# Designing a nanobody against a Lactobacillaceae FeS cluster biogenesis domain-containing protein

Target sequence: MKLSMSSDAKTKIAAVMGPNQRLLLSFDDGVGPFSNVGYCSLDTSFDLIIVDKDALTPDYDAMIDSDLGPVAVKGYSKTYMSEHMQLTENTTFHTLQLTGDSEQLDPNVQIRVMSGSTAE

Starting nanobody, numbered sequentially along the chain: QVQLQESGGGLVQPGGSLRLSCSASGSFSSINSAGWYRQALGKQRELVANINVRGTIRYIDSVKGRFTISRDNAKNMVYLQMNSLKPEDTAVYFCNAYIAPPDDPYRVNEYWGQGTQVTVSS

Backbone model:
Amino acid sequence: MKLSMSSDAKTKIAAVMGPNQRLLLSFDDGVGPFSNVGYCSLDTSFDLIIVDKDALTPDYDAMIDSDLGPVAVKGYSKTYMSEHMQLTENTTFHTLQLTGDSEQLDPNVQIRVMSGSTAE
Amino acid sequence: QVQLQESGGGLVQPGGSLRLSCSASGSFSSINSAGWYRQALGKQRELVANINVRGTIRYIDSVKGRFTISRDNAKNMVYLQMNSLKPEDTAVYFCNAYIAPPDDPYRVNEYWGQGTQVTVSS
């Protein structure tokens, strides 16, 4: 299972990600420390989450390959993924889009930065 | 609703200096990272400088030692000090920032300014 990224998508991630950080591709079903939807949501929604490399993320118990190295995922969320996925940027709306082998998975993947010197 | 507004562009002789400013206004919780891009006539937009939330700064090689990016979080301002300007620095300069909405301080959305012209000519 692999996540390919366009050059525009990689540029956007690099603008907000530091060298001691790593990526999560987070299916948002109300489980885990980074969920922003109600409990037991069935809507397909993915976030790209940037955390410190040493952050404890036990819900993200599986890995997929990507153009930026390993990406942690919730293992059960692979049911909502394809063997080949692509992350691209819509340059008109400046949104990230996640597409699978035969379908769009999320037209608006949001970026969250969970480690930061700007935290209160 | 977030807006970015650039200022400080203009015409300058080679070897001169300019200071670009970018003001962020509207409803938001924080600026995560910010930067400057430029686009010369007939060319693709390219990164010039970026400063992230942790203060990590990146420059393209052609401006290192001449340009300095900085930010003032209290005023929601981003600056580009451009010294020793060359004709090849002539371009429209765009402010770019990743800004968190008021209701979710961890989410980041990308915004662009309208651009300010910098012309370096004798």

Every structure and binding outcome here is a computed prediction, and none has been measured.

## Round 1

Problem: The nanobody's Ser29, in CDR1, has no stable target contact. Before Ser29→Arg goes on the order sheet, does it hurt predicted binding?

Solution: Yes, predicted binding suffers. No reliable pose emerges, and the contacts do not explain why. The parent sequence stays.

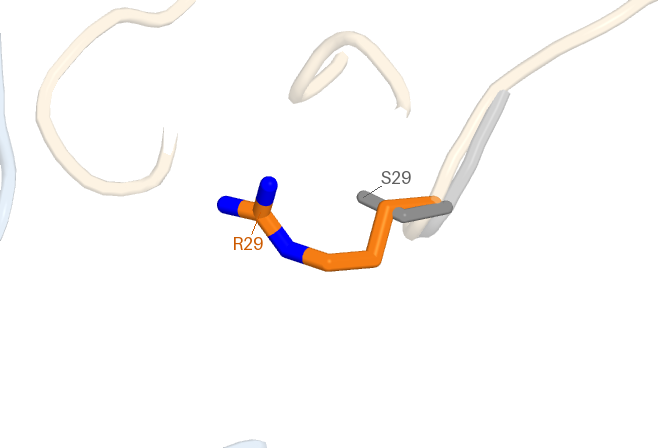
Ser29→Arg on the parent's pose, with the old side chain gray, the new one orange and no target residue (blue in close-ups) near enough to draw. Dashes in these pictures mark polar contacts in a single prediction; only those that persist from model to model count as bonds in the text.

## Round 2

Problem: In CDR3, Tyr98 rests on the target's helical Lys12, Ala15 and Val16. Does Tyr98→Phe, together with Ser29→Arg, improve modelled complementarity?

Solution: No, modelled binding worsens sharply, with no dependable pose. Removing the hydroxyl appears to add a cost in this background.

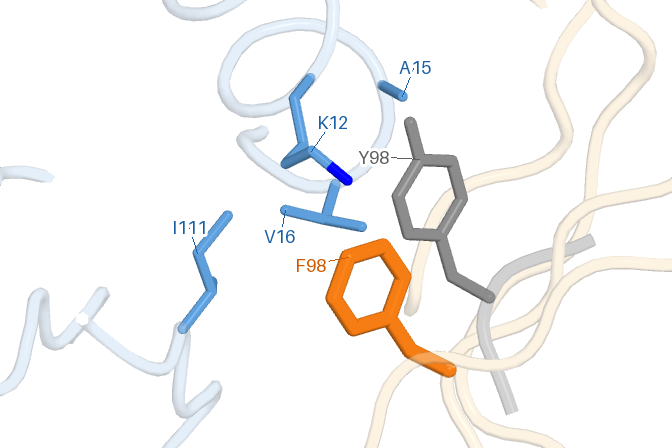
Tyr98→Phe beside target Lys12, Ala15, Val16 and Ile111.

## Round 3

Problem: Asn32 in CDR1 grazes target Val16 and Val113, Tyr98 lies on the helix, and Ser29 and Ala100 lack stable contacts. Describe the change in predicted affinity from Ser29→Arg, Asn32→Phe, Tyr98→Phe and Ala100→Thr.

Solution: Predicted affinity rises, and this becomes the parent sequence. Phe32 packs against both valines, Phe98 keeps the helix contacts, and the nanobody's Glu110 now meets target Lys12. Arg29 and Thr100 stay unengaged. Covering greasy valines with a ring plausibly helps, but the rescue of round 2's mutations could also involve Thr100.

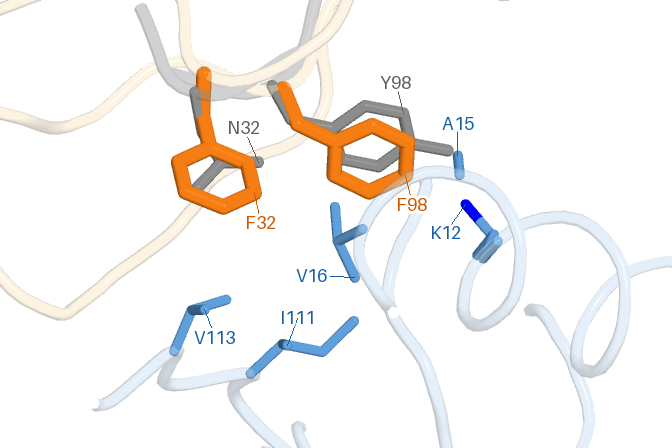
Tyr98→Phe and Asn32→Phe among target Lys12, Ala15, Val16, Ile111 and Val113.

## Round 4

Problem: Phe32 covers target Val16 and Val113. In CDR3, Tyr106 and Val108 form backbone hydrogen bonds with target Val113 and Ile111, while Arg107 hydrogen-bonds to target Gln110. If we introduce Phe32→Tyr, Tyr106→Phe, Arg107→Trp and Val108→Ile, does predicted binding go down?

Solution: Yes, it is predicted to drop. Tyr32 keeps the valines and Trp107 lies on target Arg112 and Met114, but the pose shifts. Both backbone bonds disappear, as does the salt bridge from the nanobody's Asp104 to Arg112. New contacts elsewhere apparently cannot replace that pairing with the target's strand.

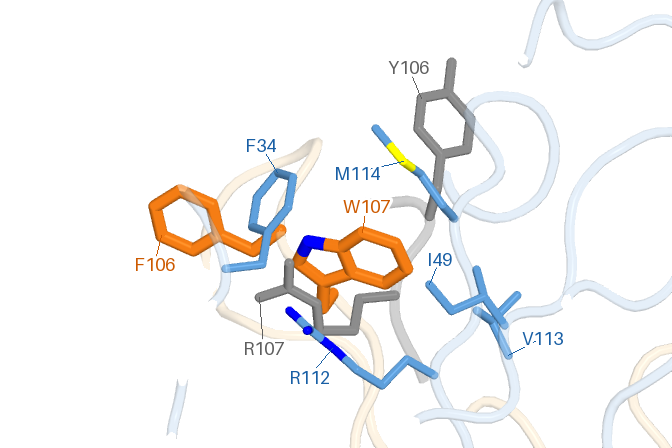
Arg107→Trp and Tyr106→Phe in the new pose, near target Arg112, Val113 and Met114.

## Round 5

Problem: Ser33 in CDR1 hydrogen-bonds to the backbone of target Ala15, which Phe98 also touches. Would ordering Ser33→Asp with Phe98→Pro hurt predicted binding?

Solution: Yes, predicted binding suffers badly, and no convincing pose remains. Proline removes the ring covering the helix, and aspartate brings charge to a largely nonpolar patch. Either could be responsible.

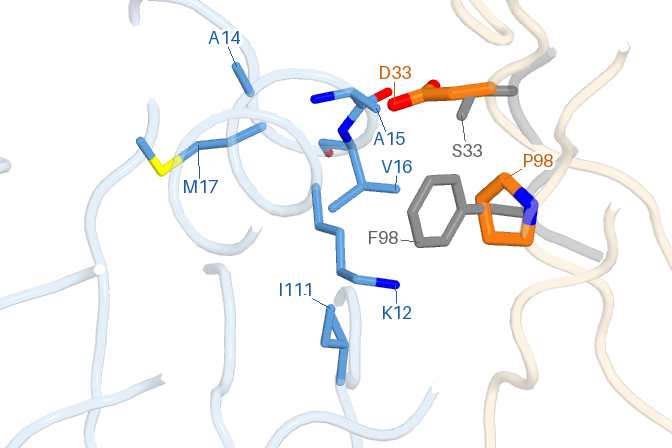
Phe98→Pro and Ser33→Asp on the parent's pose, near target Lys12, Ala15 and Val16.

## Round 6

Problem: Asp104 pairs with target Arg112, while Tyr106 bonds to target Val113's backbone and leans on Met114. Do Asp104→Thr and Tyr106→Asp improve the modelled fit?

Solution: No, modelled binding worsens. Thr104 loses contact, and Asp106 takes over the salt bridge while keeping tyrosine's contacts. However, Val108 loses its backbone bond to target Ile111, suggesting that moving the acid disturbs the strand pairing.

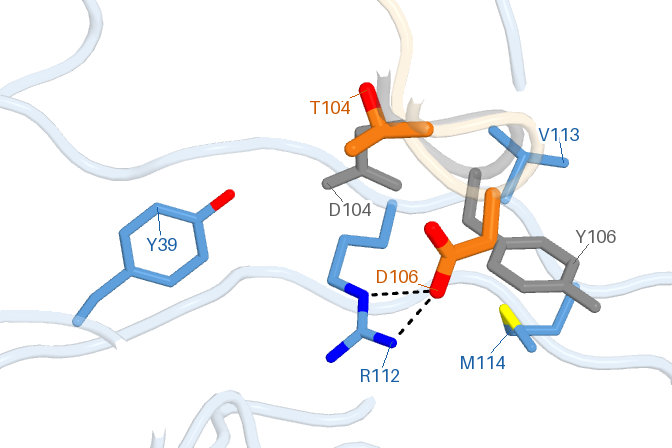
Tyr106→Asp and Asp104→Thr near target Arg112, Val113 and Met114.

## Round 7

Problem: Val108 nestles against target Ile111 and Val113 and bonds to Ile111's backbone. How does predicted affinity respond to Val108→Ile alone?

Solution: Predicted affinity falls steeply, leaving no trustworthy pose. The site may be too snug for an extra carbon. Isoleucine does find a pose in round 4, but a shifted one without that backbone bond.

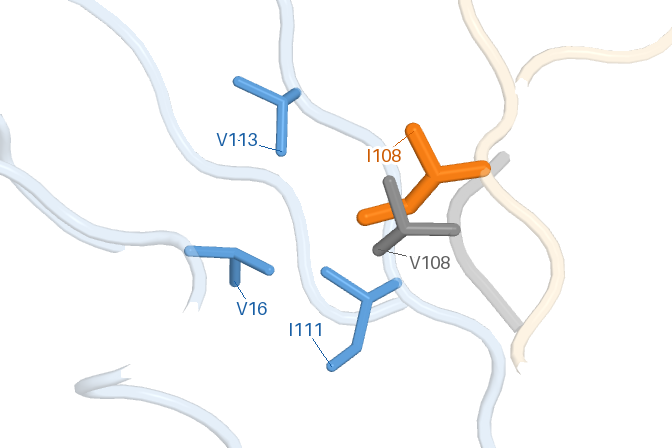
Val108→Ile beside target Val16, Ile111 and Val113.

## Round 8

Problem: Phe32 covers the target's valines, Asn50 in CDR2 touches target Ala15, and Tyr106 and Arg107 engage target Val113, Met114 and Gln110. With Phe32→Glu, Asn50→Val, Tyr106→Val and Arg107→Gly, does predicted binding go down?

Solution: Yes, it is predicted to plunge, and the complex cannot be placed reliably. A charge facing the valines and smaller CDR3 side chains are both plausible causes.

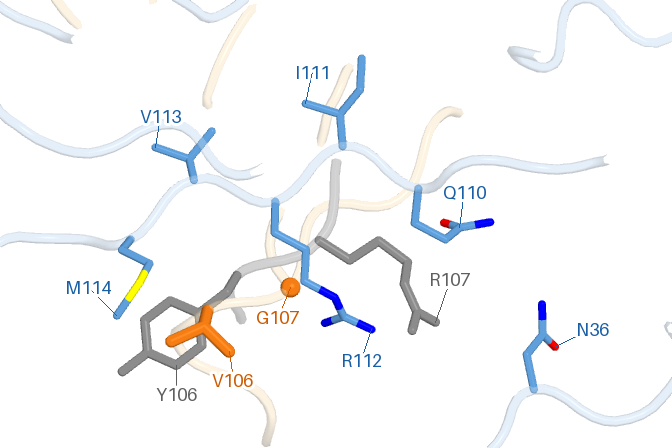
Tyr106→Val and Arg107→Gly along target Gln110, Ile111, Arg112, Val113 and Met114.

## Round 9

Problem: Ser33 bonds to target Ala15, and Val108 sits against target Ile111 and Val113. Before we order Ser33→Asp with Val108→Leu, should we expect binding to suffer?

Solution: Yes, predicted binding suffers greatly, with no credible pose. The result fits both crowding at position 108 and an unwelcome charge at 33, without separating them.

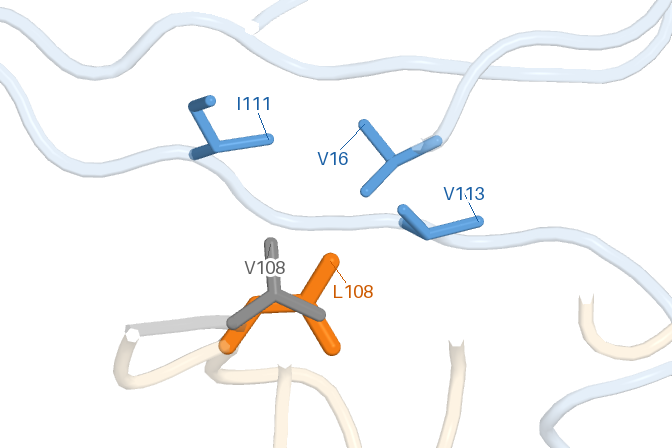
Val108→Leu beside target Val16, Ile111 and Val113.

## Round 10

Problem: Phe32 touches target Val16 and Val113, Asn50 touches target Ala15, and Arg107 and Val108 hold target Gln110 and Ile111. Do Phe32→Leu, Asn50→Trp, Arg107→Gln and Val108→Phe improve modelled complementarity?

Solution: No, modelled binding is far worse, and the pose is uncertain. Bulk at position 108 is again a suspect, although the large tryptophan or the other mutations could contribute.

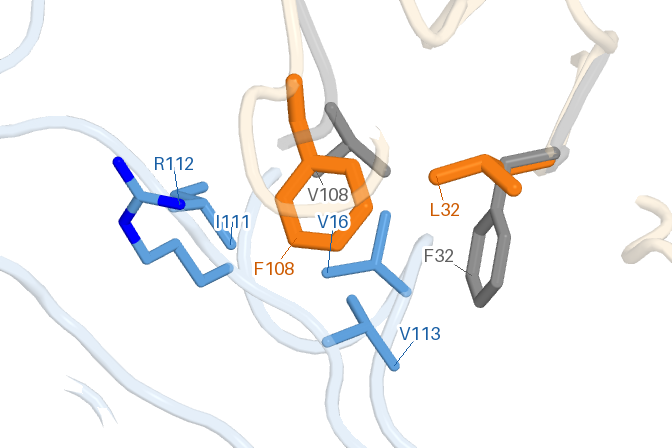
Val108→Phe and Phe32→Leu on the parent's pose, near target Val16, Ile111 and Val113.

## Round 11

Problem: Ser33 hydrogen-bonds to target Ala15, while Val53 in CDR2 has no lasting contact. Describe the effect of Ser33→Leu and Val53→Asn on predicted affinity.

Solution: Predicted affinity rises, giving a new parent sequence. Leu33 packs on Ala15, Asn53 stays unengaged, and the pose shifts, with Tyr106 now also lying against target Arg112. Nonpolar packing may suit Ala15 better than a polar group does, consistent with the aspartate rounds, though neither mutation is tested alone.

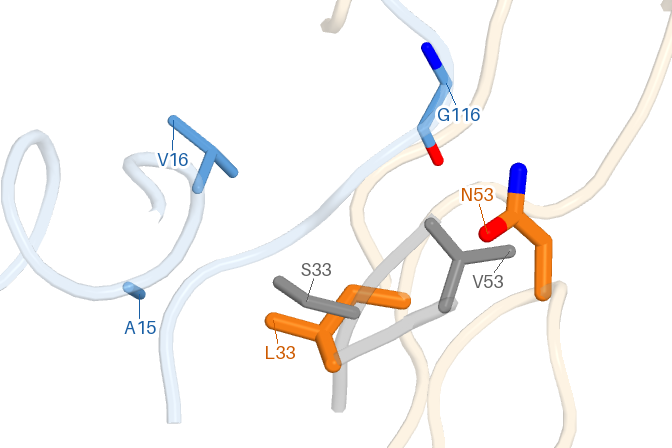
Ser33→Leu and Val53→Asn near target Ala15, Val16 and Gly116.

## Round 12

Problem: Phe32 now touches target Val16, Val113, Gly116 and Thr118. Asn53 is free, Arg54 rests on target Ser117, and Arg107 bonds to target Gln110. If we introduce Phe32→Tyr, Asn53→Arg, Arg54→Leu and Arg107→Thr, does predicted binding go down?

Solution: Yes, it is predicted to drop. Tyr32 bonds to Val16's backbone but leaves Gly116 and Thr118. Arg53 brushes Ser117, Leu54 meets target Ala119, and Thr107 bonds to target Arg112, while Phe98 loses target Ala15. The new hydrogen bonds may not repay the lost packing.

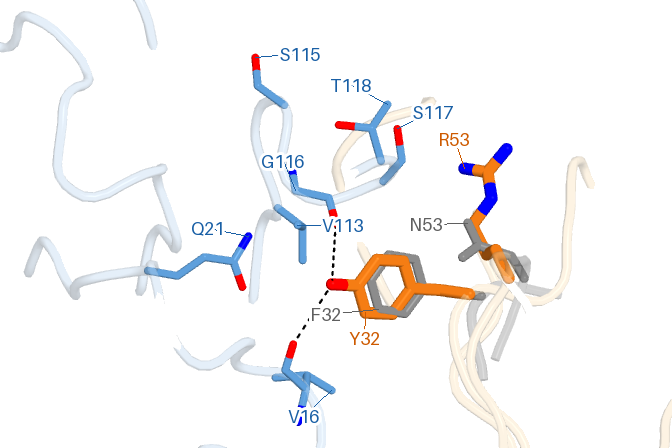
Phe32→Tyr and Asn53→Arg near target Val16, Val113, Gly116, Ser117 and Thr118.

## Round 13

Problem: Glu110 in CDR3 forms a salt bridge with target Lys12 but also lies near target Glu89. Would putting Glu110→Lys on the order sheet hurt predicted binding?

Solution: Yes, predicted binding suffers severely, with no reliable pose. Lysine probably turns attraction to Lys12 into repulsion, outweighing any benefit near Glu89.

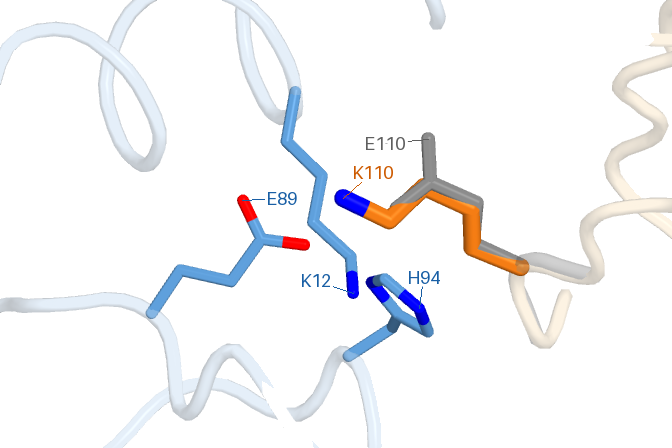
Glu110→Lys on the parent's pose, near target Lys12, Glu89 and His94.

## Round 14

Problem: Asn109 in CDR3 only skims target Gln110. Does Asn109→Asp improve the modelled interface?

Solution: Yes, modelled binding improves, and this becomes the parent sequence. Asp109 has no stable target contact, and Arg107 loses its hydrogen bond to Gln110, so the contacts leave the gain unexplained.

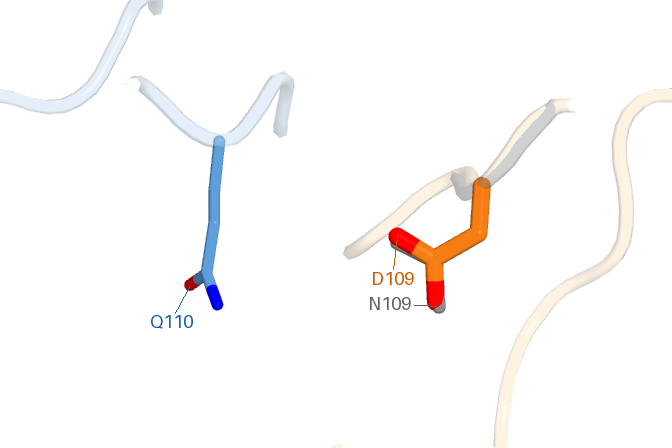
Asn109→Asp beside target Gln110.

## Round 15

Problem: Glu110 still pairs with target Lys12, close to target Glu89. What happens to predicted affinity with Glu110→Gly?

Solution: Predicted affinity falls. Glycine makes no lasting contact, so the salt bridge and packing are gone. Together with round 13, this suggests that losing the acid is costly and reversing its charge is costlier.

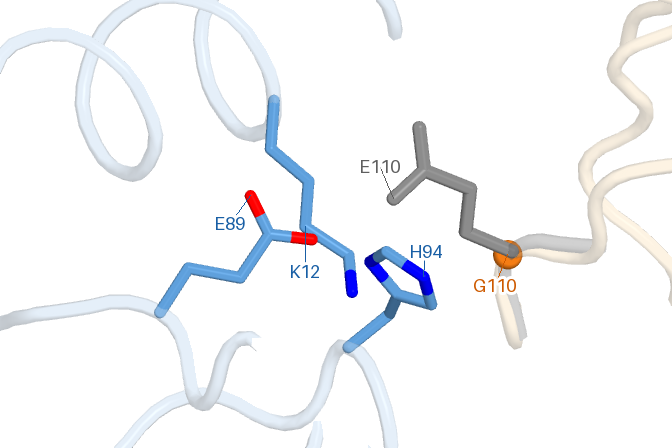
Glu110→Gly near target Lys12, Glu89 and His94.

## Round 16

Problem: Asn52, Arg54 and Thr56 in CDR2 have no stable target contacts in this parent, while Arg107 packs on target Gln110. With Asn52→Ser, Arg54→Lys, Thr56→Val and Arg107→Gly, does predicted binding go down?

Solution: Yes, it is predicted to drop sharply, with no dependable pose. Glycine removes packing and may loosen the paired stretch of CDR3, as it might in round 8, but the CDR2 mutations could also matter.

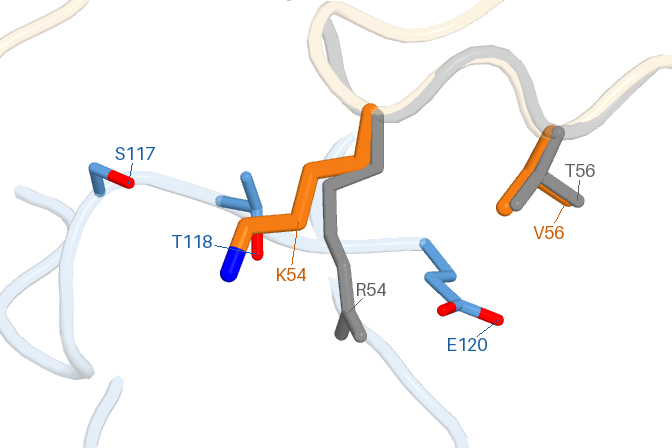
Arg54→Lys and Thr56→Val on the parent's pose, near target Ser117, Thr118 and Glu120.

## What the predictions favor

The best design comes from round 14 and carries Ser29→Arg, Asn32→Phe, Ser33→Leu, Val53→Asn, Tyr98→Phe, Ala100→Thr and Asn109→Asp. Its predicted binding is far better than the starting nanobody's, with moderate confidence in the interface.

Final sequence: QVQLQESGGGLVQPGGSLRLSCSASGSFRSIFLAGWYRQALGKQRELVANINNRGTIRYIDSVKGRFTISRDNAKNMVYLQMNSLKPEDTAVYFCNAFITPPDDPYRVDEYWGQGTQVTVSS

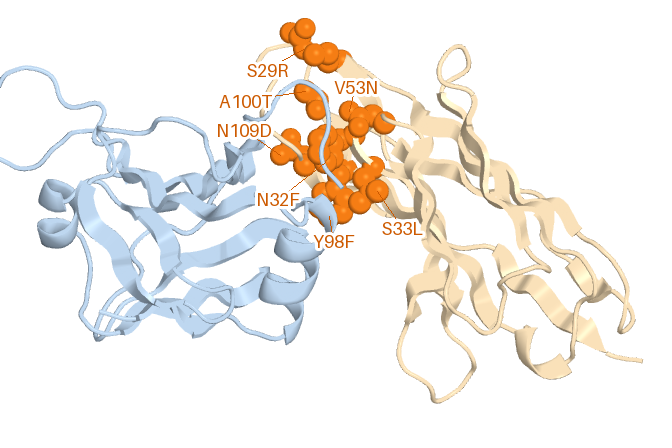
The final complex, with the target pale blue, the nanobody pale orange and side chains that differ from the start as orange spheres.

The predictions favor nonpolar cover for the target's helix and neighboring strand. The nanobody's Phe32 covers Val16 and Val113, its Leu33 covers Ala15, and its Phe98 covers Lys12, Ala15 and Val16. Framework Trp112 adds packing on target His94.

They also favor a CDR3 that pairs backbone to backbone with target Val113 and Ile111, through Tyr106 and a compact Val108, while Arg107 rests on target Gln110. Acids complete the interface, with Asp104 facing target Arg112 and Glu110 facing target Lys12. Asp109 helps for reasons the contacts do not reveal.

The clearest things to avoid are enlarging position 108 and removing or reversing the charge at 110. Acids at 32 or 33, proline at 98 and glycine at 107 also look unfavorable, though each appears only alongside other mutations.